Interviewer: A tyrosine, with its broad ring and hydrogen-bonding hydroxyl, sits in a loop of our target, a NIL domain-containing protein from an unclassified Sphingopyxis. The target's sequence is: MTRQFRIVAYPDPQTLPRIIGVFAQRSLIPATLAARLCDGMVQIEVGFDDLDPATAAIVTAKLHEAVLVASARCDVIENAEDGCGAPATPTAAAA

The binder is a nanobody, which starts as: QVQLQESGGGLVQAGGSLRLSCVASGRSISTYTMVWFRQAPGKERKFVAAIKRSRTRLAESVKGRFTISRDNAKNTVHLQMNSLKPEDTAVYYCHSRDPETGESYWGKGTQVTVSS

What kind of evidence do we have?

Designer: The structures are predicted, and each verdict on binding comes from scoring their interfaces, so nothing is measured. Numbering runs sequentially along each chain and follows no antibody scheme. Each variant is compared with the working design, the best one so far.

Interviewer: What does glutamine in place of the binder's Ala50, in CDR2, do?

Designer: The starting design has no reliable pose, so the alanine has no contacts to describe. The variant is inferior by the score. Its pose is also uncertain, which leaves the cause unexplained.

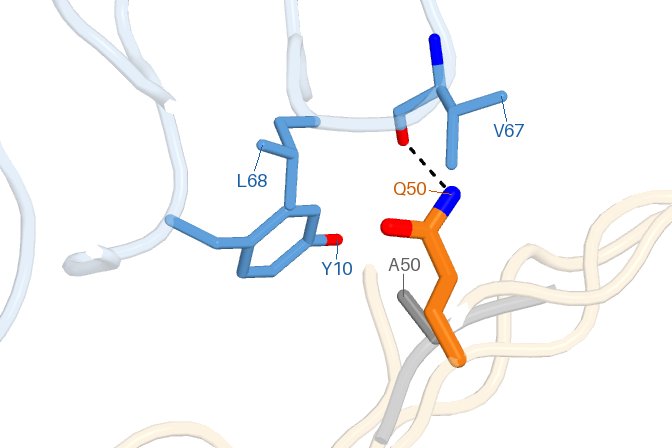
Glutamine (orange) in place of Ala50 (gray), with target residues Tyr10, Val67 and Leu68 in blue. The close-ups each come from a single predicted structure, whose polar contacts are dashed; only those that persist from model to model count as bonds in the text.

Interviewer: And proline in place of Gly102, in CDR3?

Designer: The glycine's partners are likewise unknown. The change is predicted to be harmless but brings no gain, so glycine stays. Proline restricts the backbone, yet the nanobody still has no settled placement.

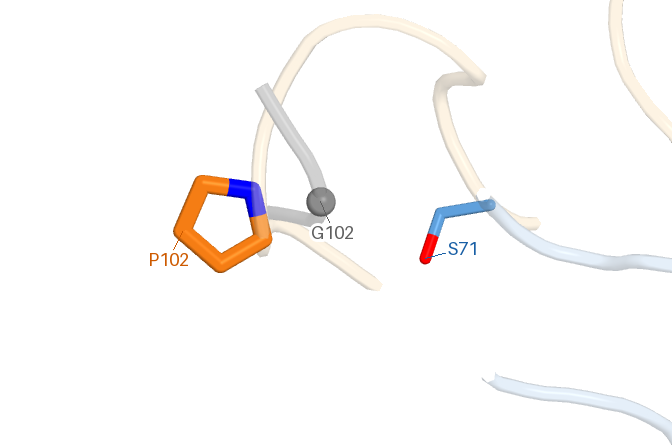
Proline in place of Gly102, with target Ser71.

Interviewer: What about phenylalanine in place of Thr33, in CDR1?

Designer: That swaps a small polar side chain for a large ring, and it is predicted to be harmful. Neither version docks convincingly, so contacts offer no explanation.

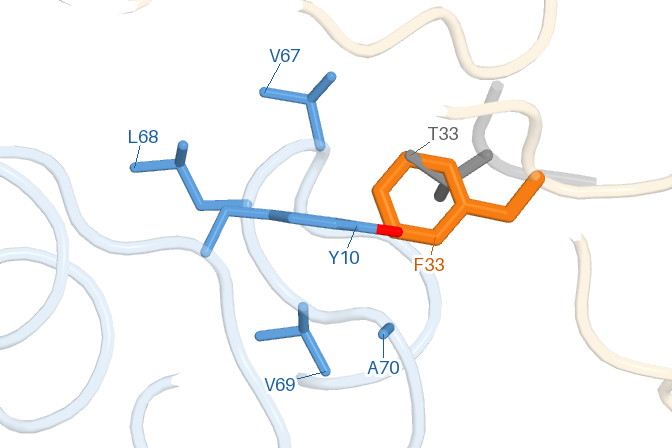
Phenylalanine in place of Thr33, with target Tyr10 and Val67 through Ala70.

Interviewer: And isoleucine in place of Val35, also in CDR1?

Designer: It adds a single carbon, and the variant is inferior by the score. Again there is no trustworthy pose to interpret. The starting sequence remains the working design.

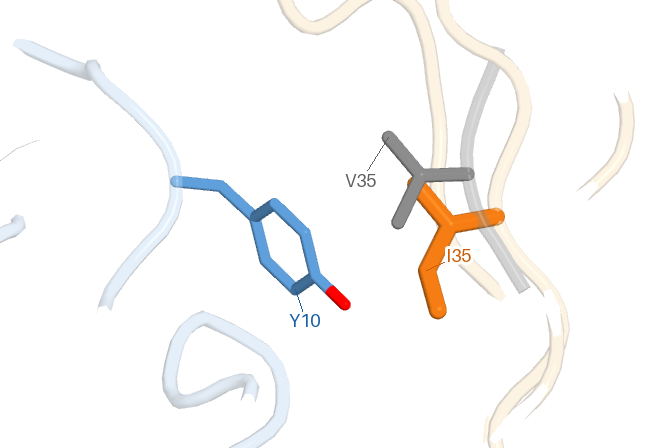
Isoleucine in place of Val35, with target Tyr10.

Interviewer: How does tyrosine in place of Glu100, in CDR3, fare?

Designer: The glutamate has no assignable partners. This change is predicted to be helpful and enters the working design. A credible pose now appears, with the tyrosine against His64 in a target helix. A ring may give that histidine a better packing surface than a flexible acid does.

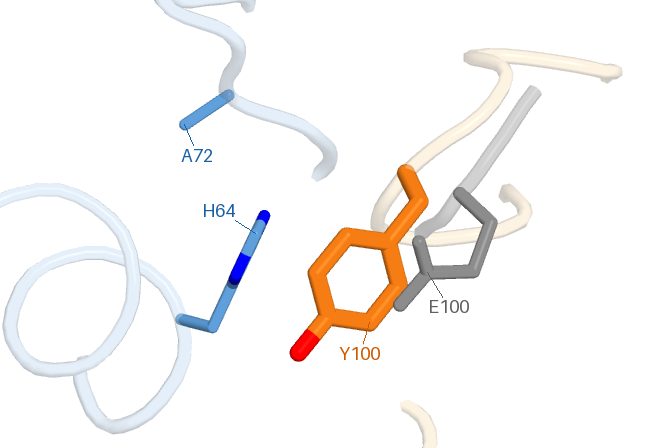
Tyrosine in place of Glu100, with target His64 and Ala72.

Interviewer: What happens with asparagine in place of that Tyr100?

Designer: It removes the ring resting on target His64. The variant is inferior by the score, so tyrosine stays. The pose becomes uncertain again, which suggests that a small polar group cannot stand in for the ring.

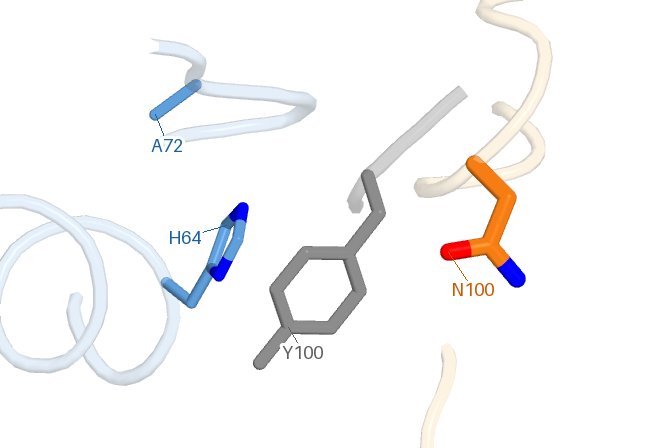
Asparagine in place of Tyr100, with target His64 and Ala72.

Interviewer: And lysine in place of Gly102?

Designer: In the working design, this glycine just grazes target Ser71. Lysine is predicted to be harmful and is dropped. The variant has no dependable pose. Its positive charge might be unwelcome near target Arg73, but that is a guess.

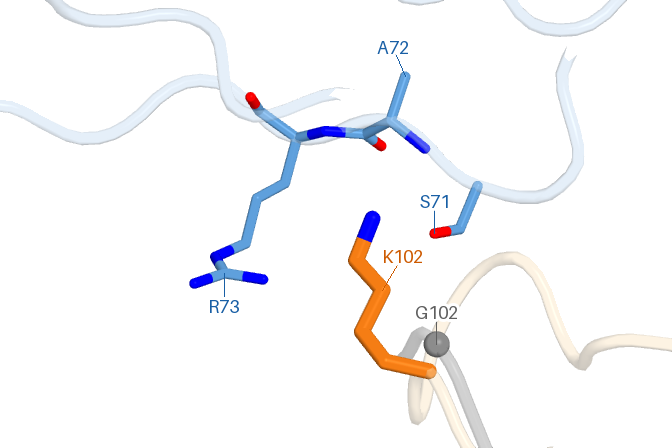
Lysine in place of Gly102, laid onto the earlier design's pose, with target Ser71, Ala72 and Arg73.

Interviewer: Over in CDR2, what about histidine in place of Arg57?

Designer: The arginine forms a salt bridge with target Asp12 and lies against Asp12, Gln14 and Leu68. The variant is far superior by the score and becomes the working design. Histidine keeps those neighbours and trades the salt bridge for a hydrogen bond to Asp12. Elsewhere, binder Thr33 stops packing against target Val67, and binder Arg55 loses a hydrogen bond to the backbone of target Glu65. A compact ring may fit here better than a long charged chain, though the contacts alone don't explain so large a gain.

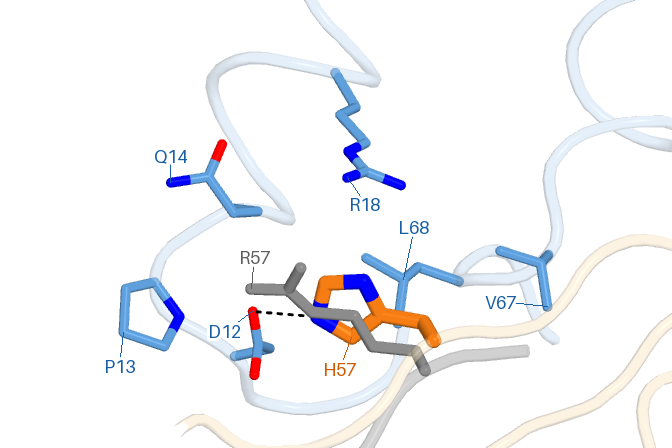
Histidine in place of Arg57, with target residues including Asp12, Gln14, Arg18 and Leu68.

Interviewer: And threonine in place of Arg97, in CDR3?

Designer: This arginine leans on Val8 and Ala70, both in target strands. The change is predicted to be helpful and is carried forward. Threonine keeps the Ala70 contact and hydrogen-bonds to Tyr10, the target's loop tyrosine, while binder Thr33 loses a hydrogen bond to the backbone of target Val67. Taking a charge off a nonpolar patch plausibly contributes to the gain.

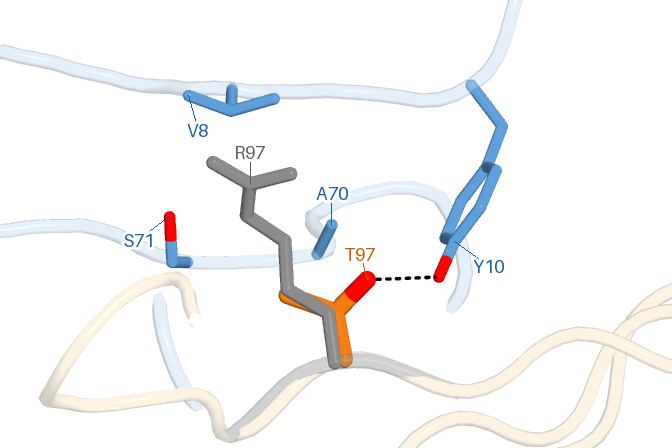
Threonine in place of Arg97, with target Val8, Tyr10, Ala70 and Ser71.

Interviewer: What does methionine in place of that Thr97 do?

Designer: It removes the hydroxyl bonded to target Tyr10, at a position also touching Ala70. By the score the variant is superior, and it becomes the working design. Methionine spreads across target Val8, Ala70 and Ser71. Binder Thr33 regains its bond to the Val67 backbone, and binder Lys52 now meets target Ala66. The patch seems to prefer an uncharged side chain, especially one long enough to cover it.

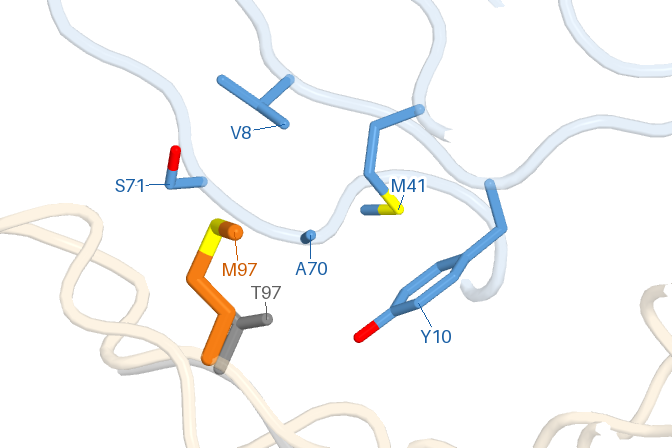
Methionine in place of Thr97, with target Val8, Tyr10, Met41, Ala70 and Ser71.

Interviewer: How about leucine in place of Gly102?

Designer: The glycine still only brushes target Ser71. The two designs are about level by the score, so glycine stays. Leucine reaches target Val8, and the backbone of binder Pro99 gains a hydrogen bond to Ser71. However, binder Met97 loses its packing against Ser71, as does binder Lys52 against target Glu65 and Ala66. The gains and losses may cancel.

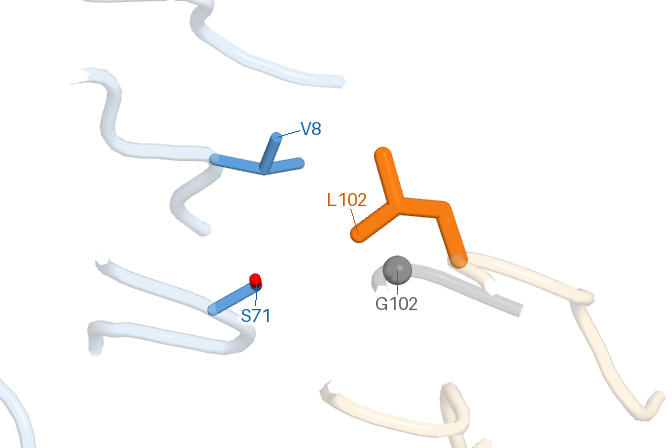
Leucine in place of Gly102, with target Val8 and Ser71.

Interviewer: And asparagine in place of Arg55, in CDR2?

Designer: In the current working design, the arginine again hydrogen-bonds to the backbone of target Glu65. The change is predicted to be harmless, with no advantage to carry forward. Asparagine only skims target Glu65 and Val67, so that bond seems dispensable.

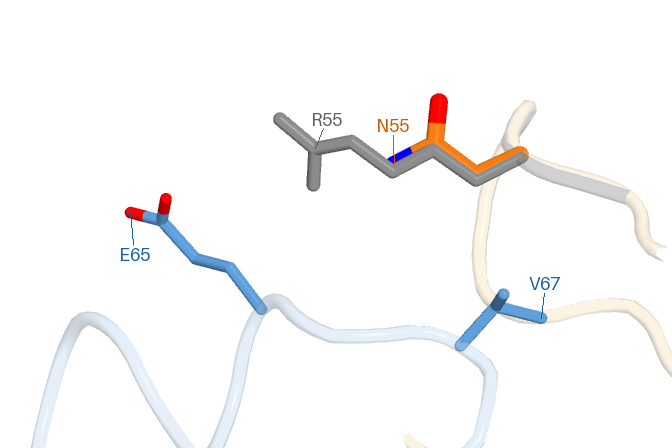
Asparagine in place of Arg55, with target Glu65 and Val67.

Interviewer: What about aspartate in place of Ser104, in CDR3?

Designer: The serine has no consistent contact with the target. The score is essentially unchanged, and serine stays. Aspartate finds no lasting partner either, probably because this position lies outside the interface.

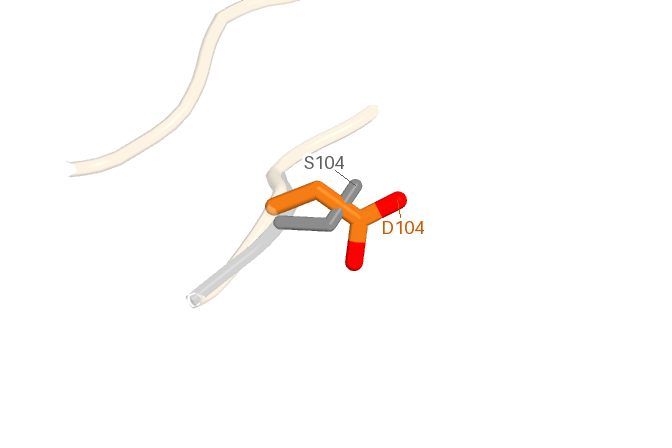
Aspartate in place of Ser104, with no target residue close enough to be drawn.

Interviewer: How does tryptophan in place of Tyr100 compare?

Designer: The tyrosine rests on target His64. The change is predicted to be neutral, so the working design keeps tyrosine. Tryptophan holds the His64 contact and extends to target Thr60. Either aromatic side chain apparently serves, and the extra reach adds little.

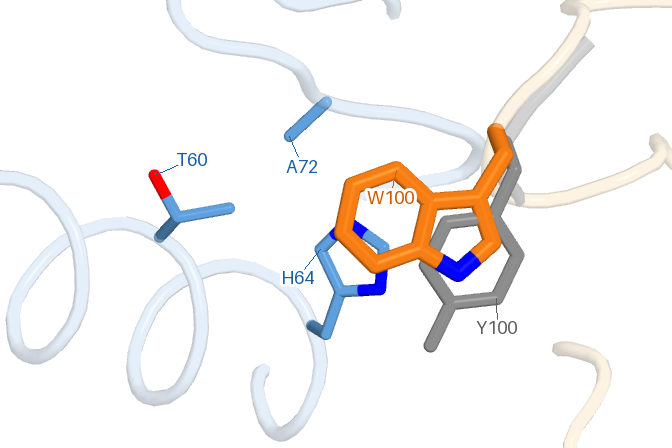
Tryptophan in place of Tyr100, with target Thr60, His64 and Ala72.

Interviewer: And leucine in place of Ala50?

Designer: The alanine now makes glancing contact with target Val67. The variant is far inferior by the score and is set aside. Leucine presses against target Tyr10 and Val67, but binder Thr33 loses its hydrogen bonds to the backbone of target Val67 and Val69. The binder's framework residue Phe37 also comes off target Pro11. The added bulk probably wedges the surfaces apart, which would fit the earlier result with glutamine too.

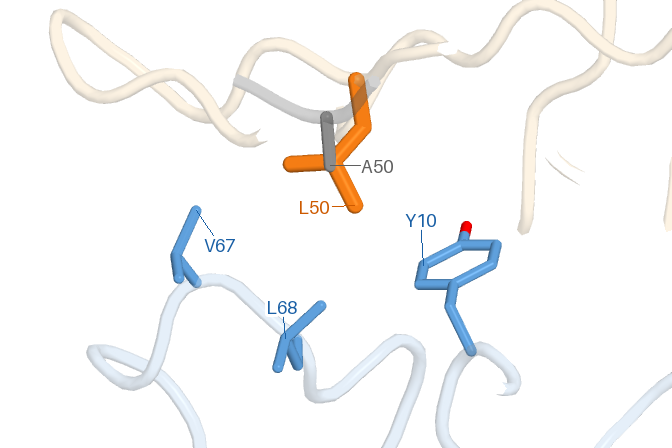
Leucine in place of Ala50, with target Tyr10, Val67 and Leu68.

Interviewer: What happens with valine in place of Arg55?

Designer: The arginine's partner is the backbone of target Glu65. Valine is predicted to be harmless but no better, and arginine stays. The valine sits against target Val67 instead. Since charged, polar and nonpolar residues fare alike, this position appears tolerant.

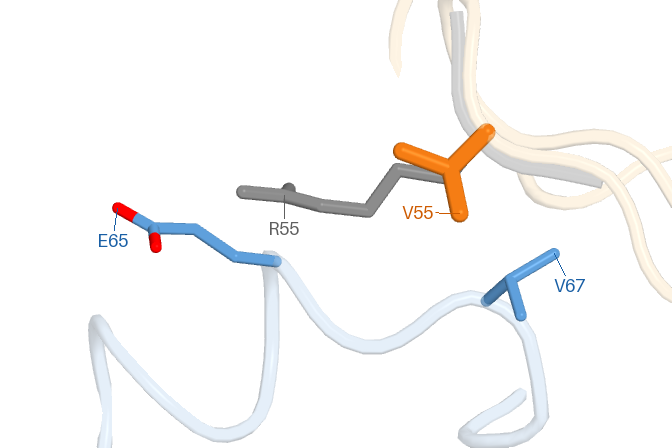
Valine in place of Arg55, with target Glu65 and Val67.

Interviewer: Which design comes out best overall?

Designer: The one with histidine in place of Arg57, methionine in place of Arg97 and tyrosine in place of Glu100. It is far superior to the start by the score, and its interface is predicted with confidence. Its sequence is: QVQLQESGGGLVQAGGSLRLSCVASGRSISTYTMVWFRQAPGKERKFVAAIKRSRTHLAESVKGRFTISRDNAKNTVHLQMNSLKPEDTAVYYCHSMDPYTGESYWGKGTQVTVSS

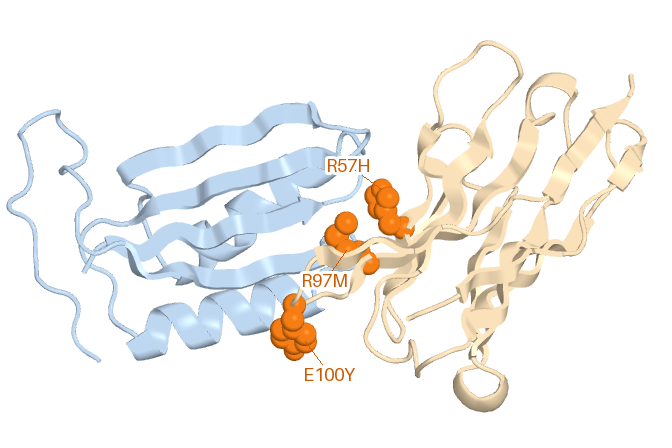
The whole final complex, with the target pale blue, the binder pale orange and the side chains that differ from the start as orange spheres.

Interviewer: So what does this target want from a binder?

Designer: The predictions favor a close fit around target Tyr10, supplied by binder Thr33, Val35, Phe37, Phe47 and His95, the last of which also hydrogen-bonds to it. Both framework phenylalanines cover target Pro11 as well. The target's backbone offers further holds: binder Thr33 bonds to it at Val67 and Val69, binder Lys52 at His64, Ala66 and Val69, and the backbone of binder Pro99 at Ala72. Most of these binder residues are never varied, so their importance is inferred from the modelled structure.

Around that core, the predictions favor histidine at binder position 57, which in the final design hydrogen-bonds to target Asp12 and Arg18. They favor a long, uncharged side chain at 97 over target Val8 and Ala70, and an aromatic ring at 100 against target His64. Positions 55 and 104 tolerate the replacements tried, and 102 accepts proline or leucine without benefit.

They disfavor arginine at 57 or 97, glutamate or asparagine at 100, and lysine at 102. They also disfavor extra bulk near target Tyr10, at binder positions 33, 35 and especially 50, where a larger side chain can gain contacts of its own while costing its neighbours theirs.